Editing a minibinder against an SH3 domain-containing protein

The target is an SH3 domain-containing protein from Streptomyces lydicus, possibly a single domain of it.

Target sequence: MRTTPAHGRVDTPNGIDLNVRSGPSTAYRVVDTVRDGSVQPLRCRTNGSSVHGNERWYKLPHHRGYVSAHYVHAFRTVPWCRILGN

Starting binder sequence: VAAKLKDLSPAEQKALFKKKLDKNLSPENKKAALAFYDKLPNGKVSEKIAKAVEKMPEKAQEVAQTAIQHHLIFNHLLAEGRILELLAGPDAAQ

In silico complex, binder last:
């Protein structure tokens, strides 16, 4: 039974910080950023607005927000977010 | 002319939802999102529907989750009164 969350490396063009948004869409406000090259825990995945043809979004733990999966190289499969409660 | 969300008819709200759908969505995901619109009024997902979706096979769950999430995004924008952003179409952003 796996007890640790999946992790992924942020990889953005030109090394800019990756926006963390309050929901899985570019329509949600930016609430934080994470640095290019950083390794981030990924709680779960959902789909949202498309970023360069990629509709996946990762939810960060502790209600930090969501990042587009287009800019994140997950190290293993990230489970679906629960529809209610998370 | 700025319209308040409560002044839009159900048909006008559905037209906005259809207009706002991400053009990069697959035809299957667009069809599912439109079909779910009539089943999830005001952006509410019942516990029964959520549990049923979470028990589906992976491929079916992926389609249903995508459809539901786009409905939730749309209702988020409606609740915040962001009519102009609803009319602008999908954004490209990091």
């Amino acid at each position: 039974m796996r007890t640790t969350p999946a992790h992924g490396r942020v990889d953005t063009p030109n090394g800019i910080d990756l926006n963390v948004r309050s929901g899985p869409s570019t329509a949600y406000r930016v609430v934080d950023t994470v640095r290019d090259g950083s390794v981030q825990p990924l709680r779960c995945r959902t789909n949202g607005s498309s970023v360069h043809g990629n509709e996946r979004w990762y939810k960060l733990p502790h209600h930090r927000g969501y990042v587009s999966a287009h800019y994140v190289h997950a190290f293993r499969t990230v489970p679906w977010c629960r529809i209610l409660g998370n | 002319v700025a319209a308040k969300l409560k002044d839009l008819s159900p048909a006008e709200q559905k037209a906005l939802f259809k207009k706002k759908l991400d053009k990069n969505l697959s035809p299957e995901n667009k069809k599912a999102a439109l079909a779910f619109y009539d089943k999830l009024p005001n952006g509410k997902v019942s516990e029964k529907i959520a549990k049923a979706v979470e028990k589906m096979p992976e491929k079916a769950q992926e389609v249903a989750q995508t459809a539901i999430q786009h409905h939730l995004i749309f209702n988020h924008l409606l609740a915040e009164g962001r009519i102009l952003e609803l009319l602008a179409g999908p954004d490209a952003a990091q």

Every structure and binding effect described here is a computational prediction, not a measurement.

Step 1. Problem: The template, meaning the best design so far, is initially the starting binder. Its Q69, on helix 4, hydrogen-bonds to target T46 and rests against N47. How does Q69E shift binding, if at all? Solution: Predicted binding shifts sharply downward. The variant cannot be placed reliably on the target. Glutamate keeps glutamine's shape but adds a charge and loses a hydrogen-bond donor, which suggests that this site needs the neutral amide.

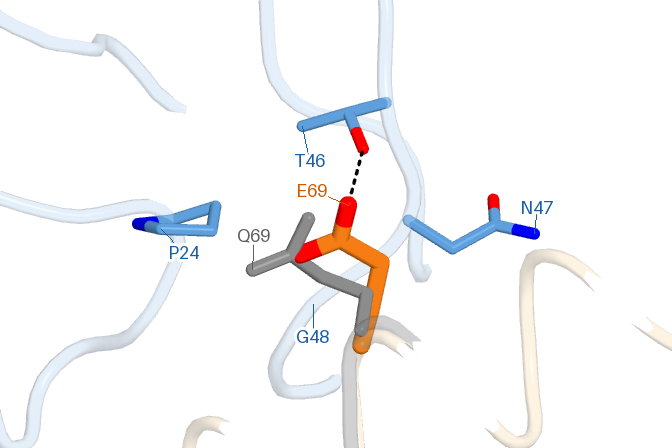
Q69E, with the old side chain in gray, the new one in orange, and target P24, T46, N47 and G48 in blue. In every panel, a dashed line is a polar contact in that particular model; the text follows the consensus of the predictions, so the two can differ.

Step 2. Problem: Binder loop residue V45 grazes target I83 and L84, while on helix 4, E58 lies against and hydrogen-bonds to target W80, and Q69 bonds to target T46. Does V45M/E58L/Q69S favor or disfavor binding? Solution: It is predicted to disfavor binding. No dependable pose emerges. Leucine cannot keep the hydrogen bond to W80, and serine may be too short to reach T46, but the edits cannot be judged separately.

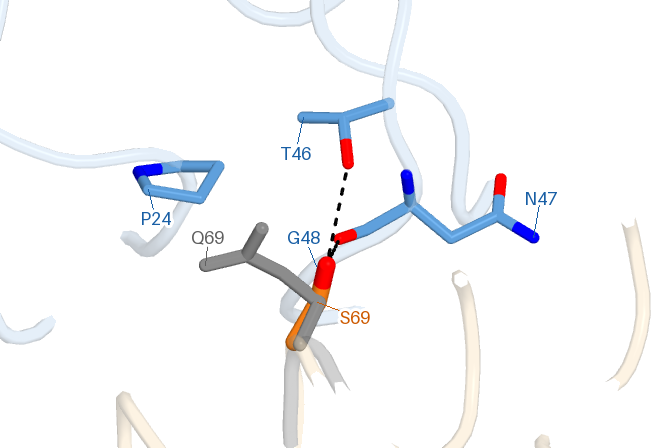
Q69S, with target P24, T46, N47 and G48.

Step 3. Problem: Binder loop residue S46 brushes target L84. Does the S46W variant retain less affinity than the template? Solution: Yes, it is expected to retain far less. Its position on the target becomes uncertain, perhaps because the loop has no room for a bulky indole ring.

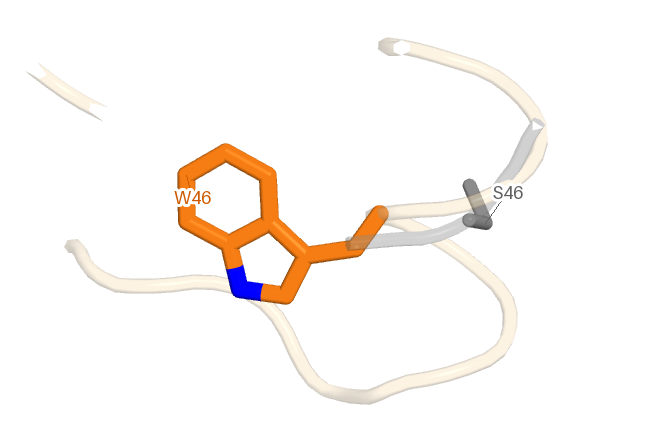
S46W, with no target residue near enough to draw.

Step 4. Problem: N24, on binder helix 1, makes glancing contact with target S50. Does N24R improve or worsen binding? Solution: It improves predicted binding, and the variant becomes the template. R24 finds no lasting partner in this model, and binder R82 now lies near the similarly charged target R29. These contacts do not explain the gain.

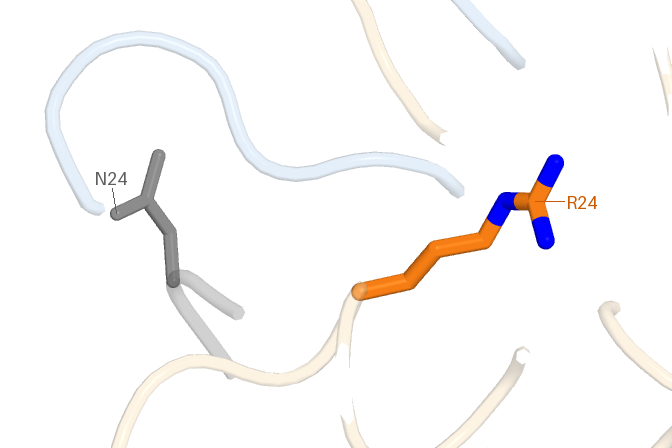
N24R, with no target residue near enough to draw.

Step 5. Problem: A50, on binder helix 3, nestles against target I83 and L84, and binder Q69 bonds to target T46. How does A50D/Q69K change binding? Solution: It severely erodes computed binding. The model finds no convincing arrangement. A carboxylate beside two hydrophobic side chains and a lysine in place of the amide are both plausible causes.

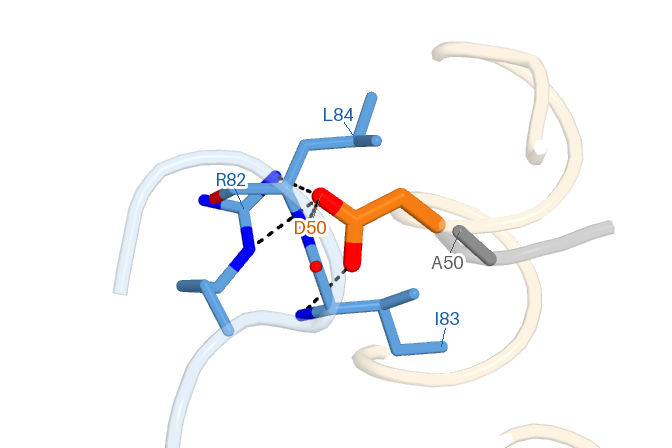
A50D, with target R82, I83 and L84.

Step 6. Problem: On binder helix 4, I68 presses against target I83, which binder L72 only skims. Which way, if any, does I68V/L72I shift binding? Solution: Predicted binding shifts upward, and both edits enter the template. V68 and I72 meet I83 much as their predecessors do. In the binder's tail, the A93 backbone gains a hydrogen bond to target Y71, while Q94 now touches target L18 and bonds to the backbone of target N19. A subtly different fit may help the tail settle, though neither edit can take sole credit.

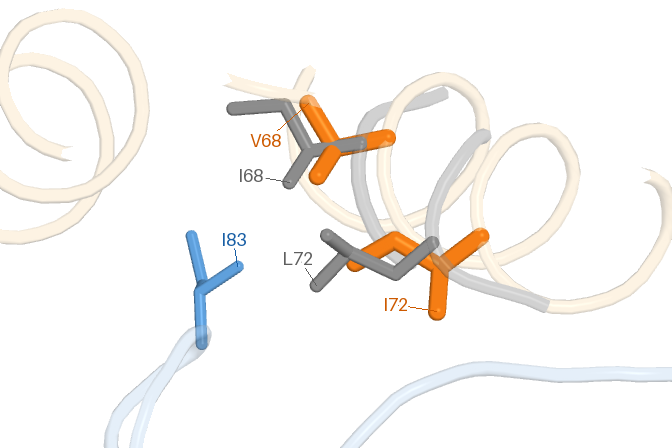
I68V/L72I, with target I83.

Step 7. Problem: Binder R24 now brushes target S49 and S50. Does R24H favor or disfavor binding? Solution: It disfavors binding in the prediction, so arginine stays. H24 makes only faint contact with target S50 and E55. Arginine outperforms both asparagine and histidine, possibly through its length or positive charge, but such light contacts leave the reason open.

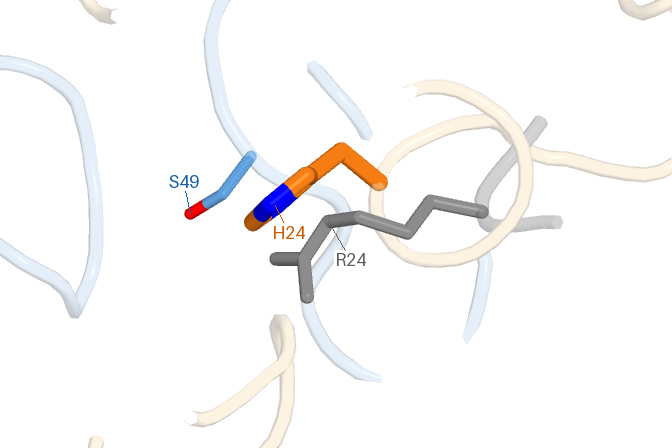
R24H, with target S49.

Step 8. Problem: In the binder, K18 on helix 1 has no stable target partner, H70 on helix 4 lies against target G48, and L86 on helix 5 grazes target A27. Does K18R/H70S/L86V leave less affinity than the template has? Solution: No, the variant is predicted to hold more, and it becomes the template. R18 and S70 make no sustained contact, but V86 settles against A27 and binder I73 picks up contact with G48. Smaller side chains may let the surfaces fit more closely, although no edit is tested alone.

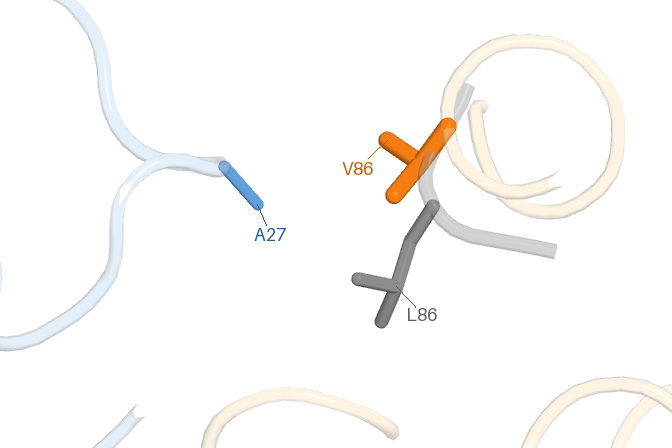
L86V, with target A27.

Step 9. Problem: Binder loop residue L25 leans on target E55. Binder E54, on helix 3, forms a salt bridge with target R82 and a hydrogen bond to the backbone of target I83. Binder Q94 bonds to target D17, N19 and R21 and touches L18 and Y71. Does L25N/E54Q/Q94L improve or worsen binding? Solution: It greatly worsens modelled binding. No trustworthy pose remains. Losing the salt bridge, the tail's side-chain hydrogen bonds or the loop's packing could each contribute.

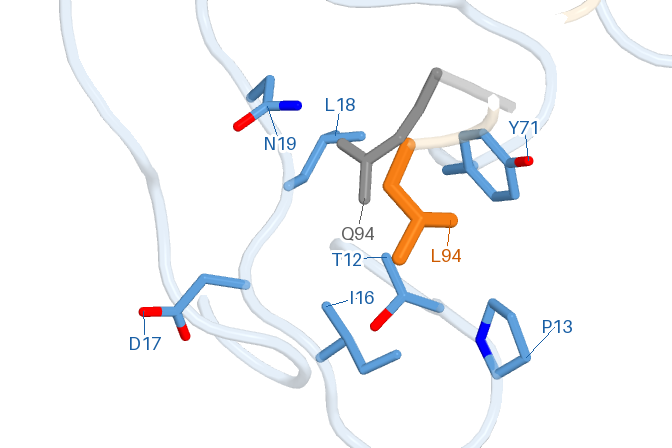
Q94L, with target residues including D17, L18, N19 and Y71.

Step 10. Problem: Binder L25 touches target E55, binder Q69 engages target T46 and N47, and the backbone of binder A93 bonds to target Y71. What does L25K/Q69L/A93F do to binding? Solution: It erodes predicted binding badly. The variant has no clear placement. Leucine cannot make the T46 hydrogen bond, which fits the earlier losses at position 69, but the other edits may share the blame.

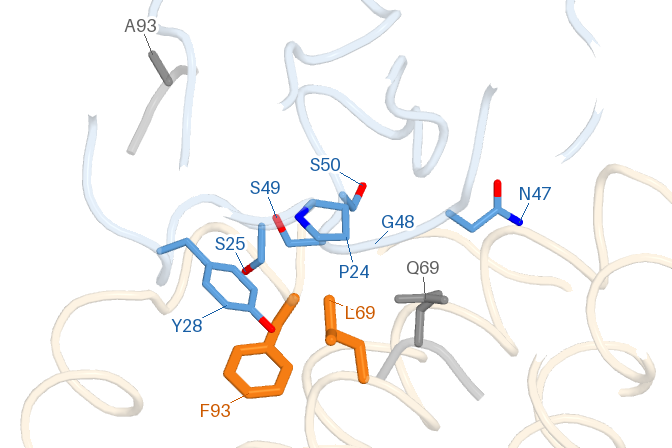
Q69L/A93F, with target residues including P24, Y28, N47 and G48.

Step 11. Problem: A35, on binder helix 2, has no persistent contact with the target. How does A35E shift binding, if at all? Solution: Computed binding stays about level, and the template keeps alanine. E35 also lacks a target partner, which probably explains why the charge is tolerated.

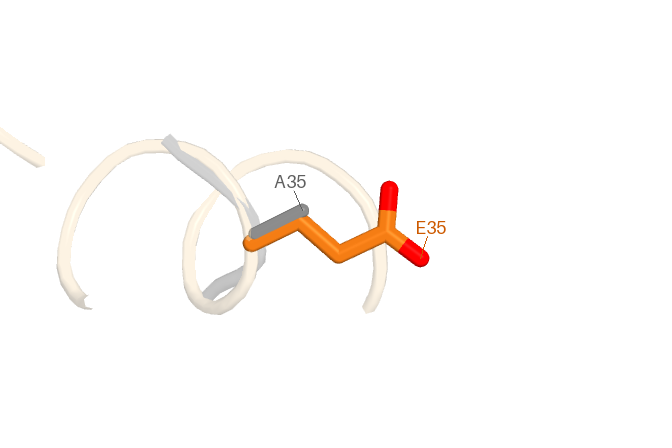
A35E, with no target residue near enough to draw.

Step 12. Problem: The backbone of binder R24 now bonds to target S50. On binder helix 4, Q61 rests on target W80 and V68 on target I83. Does R24M/Q61E/V68T favor or disfavor binding? Solution: It is predicted to disfavor binding strongly. The complex is no longer well defined. Threonine brings a hydroxyl to a hydrophobic contact, and E61 adds negative charge near binder E58 and E62. Either might hurt, as might the loss of arginine.

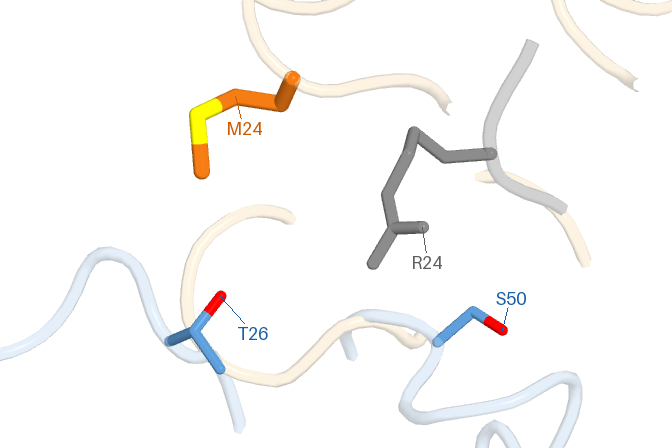
R24M, with target T26 and S50.

Step 13. Problem: Binder V53 on helix 3 meets target I83, binder L77 on helix 4 meets target A27, and binder A93 bonds through its backbone to target Y71. Does the V53F/L77K/A93K variant retain less affinity than the template? Solution: Yes, much less is expected. It cannot be positioned with confidence. Phenylalanine may crowd I83, and lysine may suit the nonpolar A27 contact poorly, but the three effects remain entangled.

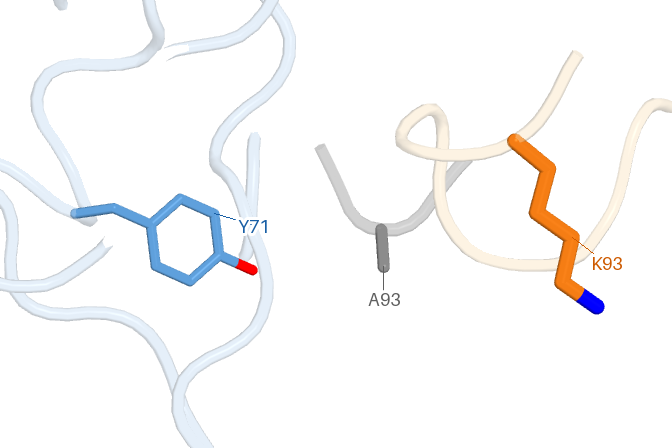
A93K, with target Y71.

Step 14. Problem: E47, on binder helix 3, just reaches target L84, and binder Q61 lies against target W80. Does E47L/Q61F improve or worsen binding? Solution: It worsens predicted binding considerably. No reliable pose is found, so the cause is unclear. Adding hydrophobic side chains near hydrophobic target residues evidently does not guarantee a fit.

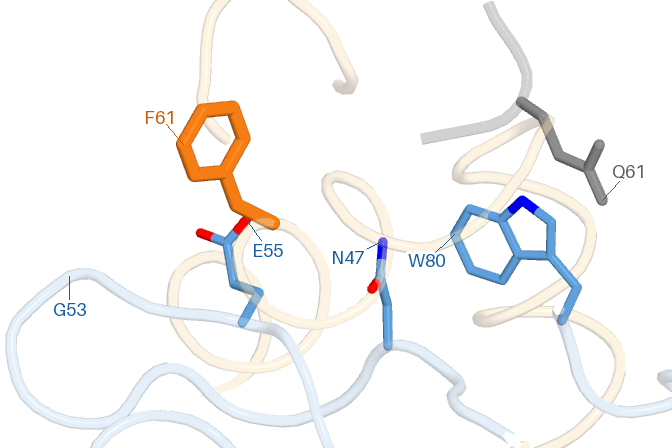
Q61F, with target N47, G53, E55 and W80.

Step 15. Problem: Q65, on binder helix 4, sits against target N47, W80 and I83. Binder V63 on that helix and E85 on helix 5 have no regular target partners. How does V63T/Q65R/E85L change binding? Solution: It erodes modelled binding steeply. T63 and L85 remain without partners, while R65 keeps W80 and I83, leaves N47 and bonds to the backbone of target C81. Binder I73 and L77 gain contact with target P24 and Y28, respectively. However, binder E62 and Q94 lose hydrogen bonds to target N47 and D17, and binder A92 leaves target T26. The larger arginine may shift the whole binder, though the other edits could also alter its fold.

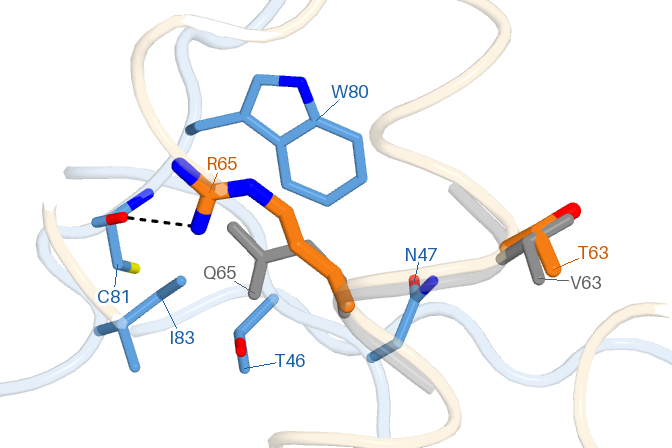
V63T/Q65R, with target T46, N47, W80, C81 and I83.

Step 16. Problem: I72, on binder helix 4, lightly touches target Y28 and I83. Which way, if any, does I72V shift binding? Solution: Predicted binding shifts far downward, so isoleucine stays. V72 skims only Y28, binder I73 loses target G48, and binder A93 loses its bond to target Y71. This lightly touching residue may help set how the helix sits across the target.

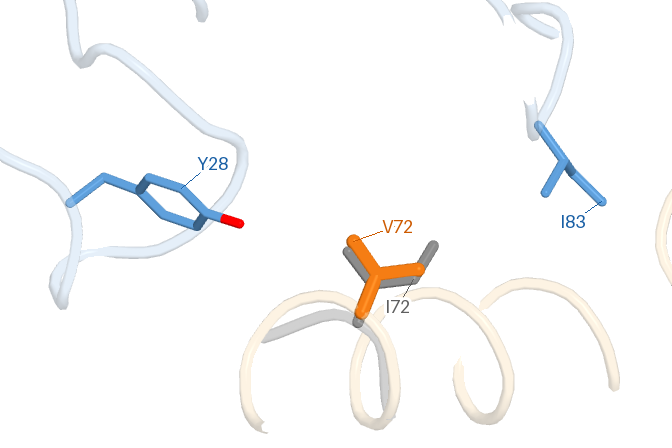
I72V, with target Y28 and I83.

The best design is the template from step 8. It carries K18R/N24R/I68V/H70S/L72I/L86V, has a confidently modelled interface and is predicted to bind far better than the starting binder.

Final binder sequence: VAAKLKDLSPAEQKALFRKKLDKRLSPENKKAALAFYDKLPNGKVSEKIAKAVEKMPEKAQEVAQTAVQSHIIFNHLLAEGRILEVLAGPDAAQ

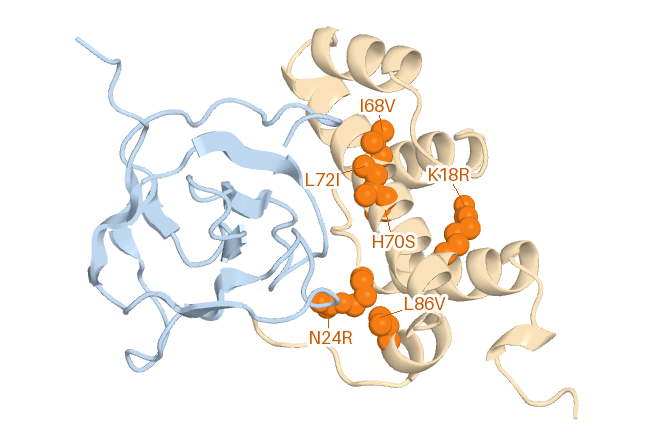
The final complex, with the target in pale blue, the binder in pale orange and the side chains that differ from the start as orange spheres.

The predictions favor a binder with compact hydrophobic side chains, A50, V53 and V68, around target I83, and with I73, H76, L77 and V86 against the target loop bearing A27 and Y28. Between these patches they favor a neutral glutamine at binder position 69, bonded to target T46. The best model also has salt bridges from binder E54 to target R82 and from binder E58 and E62 to target R45. Binder Q61 and Q65 lie against target W80, and binder Q94 bonds to the target backbone at D17 and N19. Most of these roles rest on contacts or combined edits, whereas single edits directly support binder R24, S46, Q69 and I72.

The predictions argue against replacing the binder's amide at 69, adding a bulky ring at 46, exchanging arginine for histidine at 24 or shortening isoleucine at 72. Less certainly, they discourage polar side chains at 50 and 68, aromatic ones at 53 and 61, positive charge at 65 and 77, and loss of the acids at 54 and 58.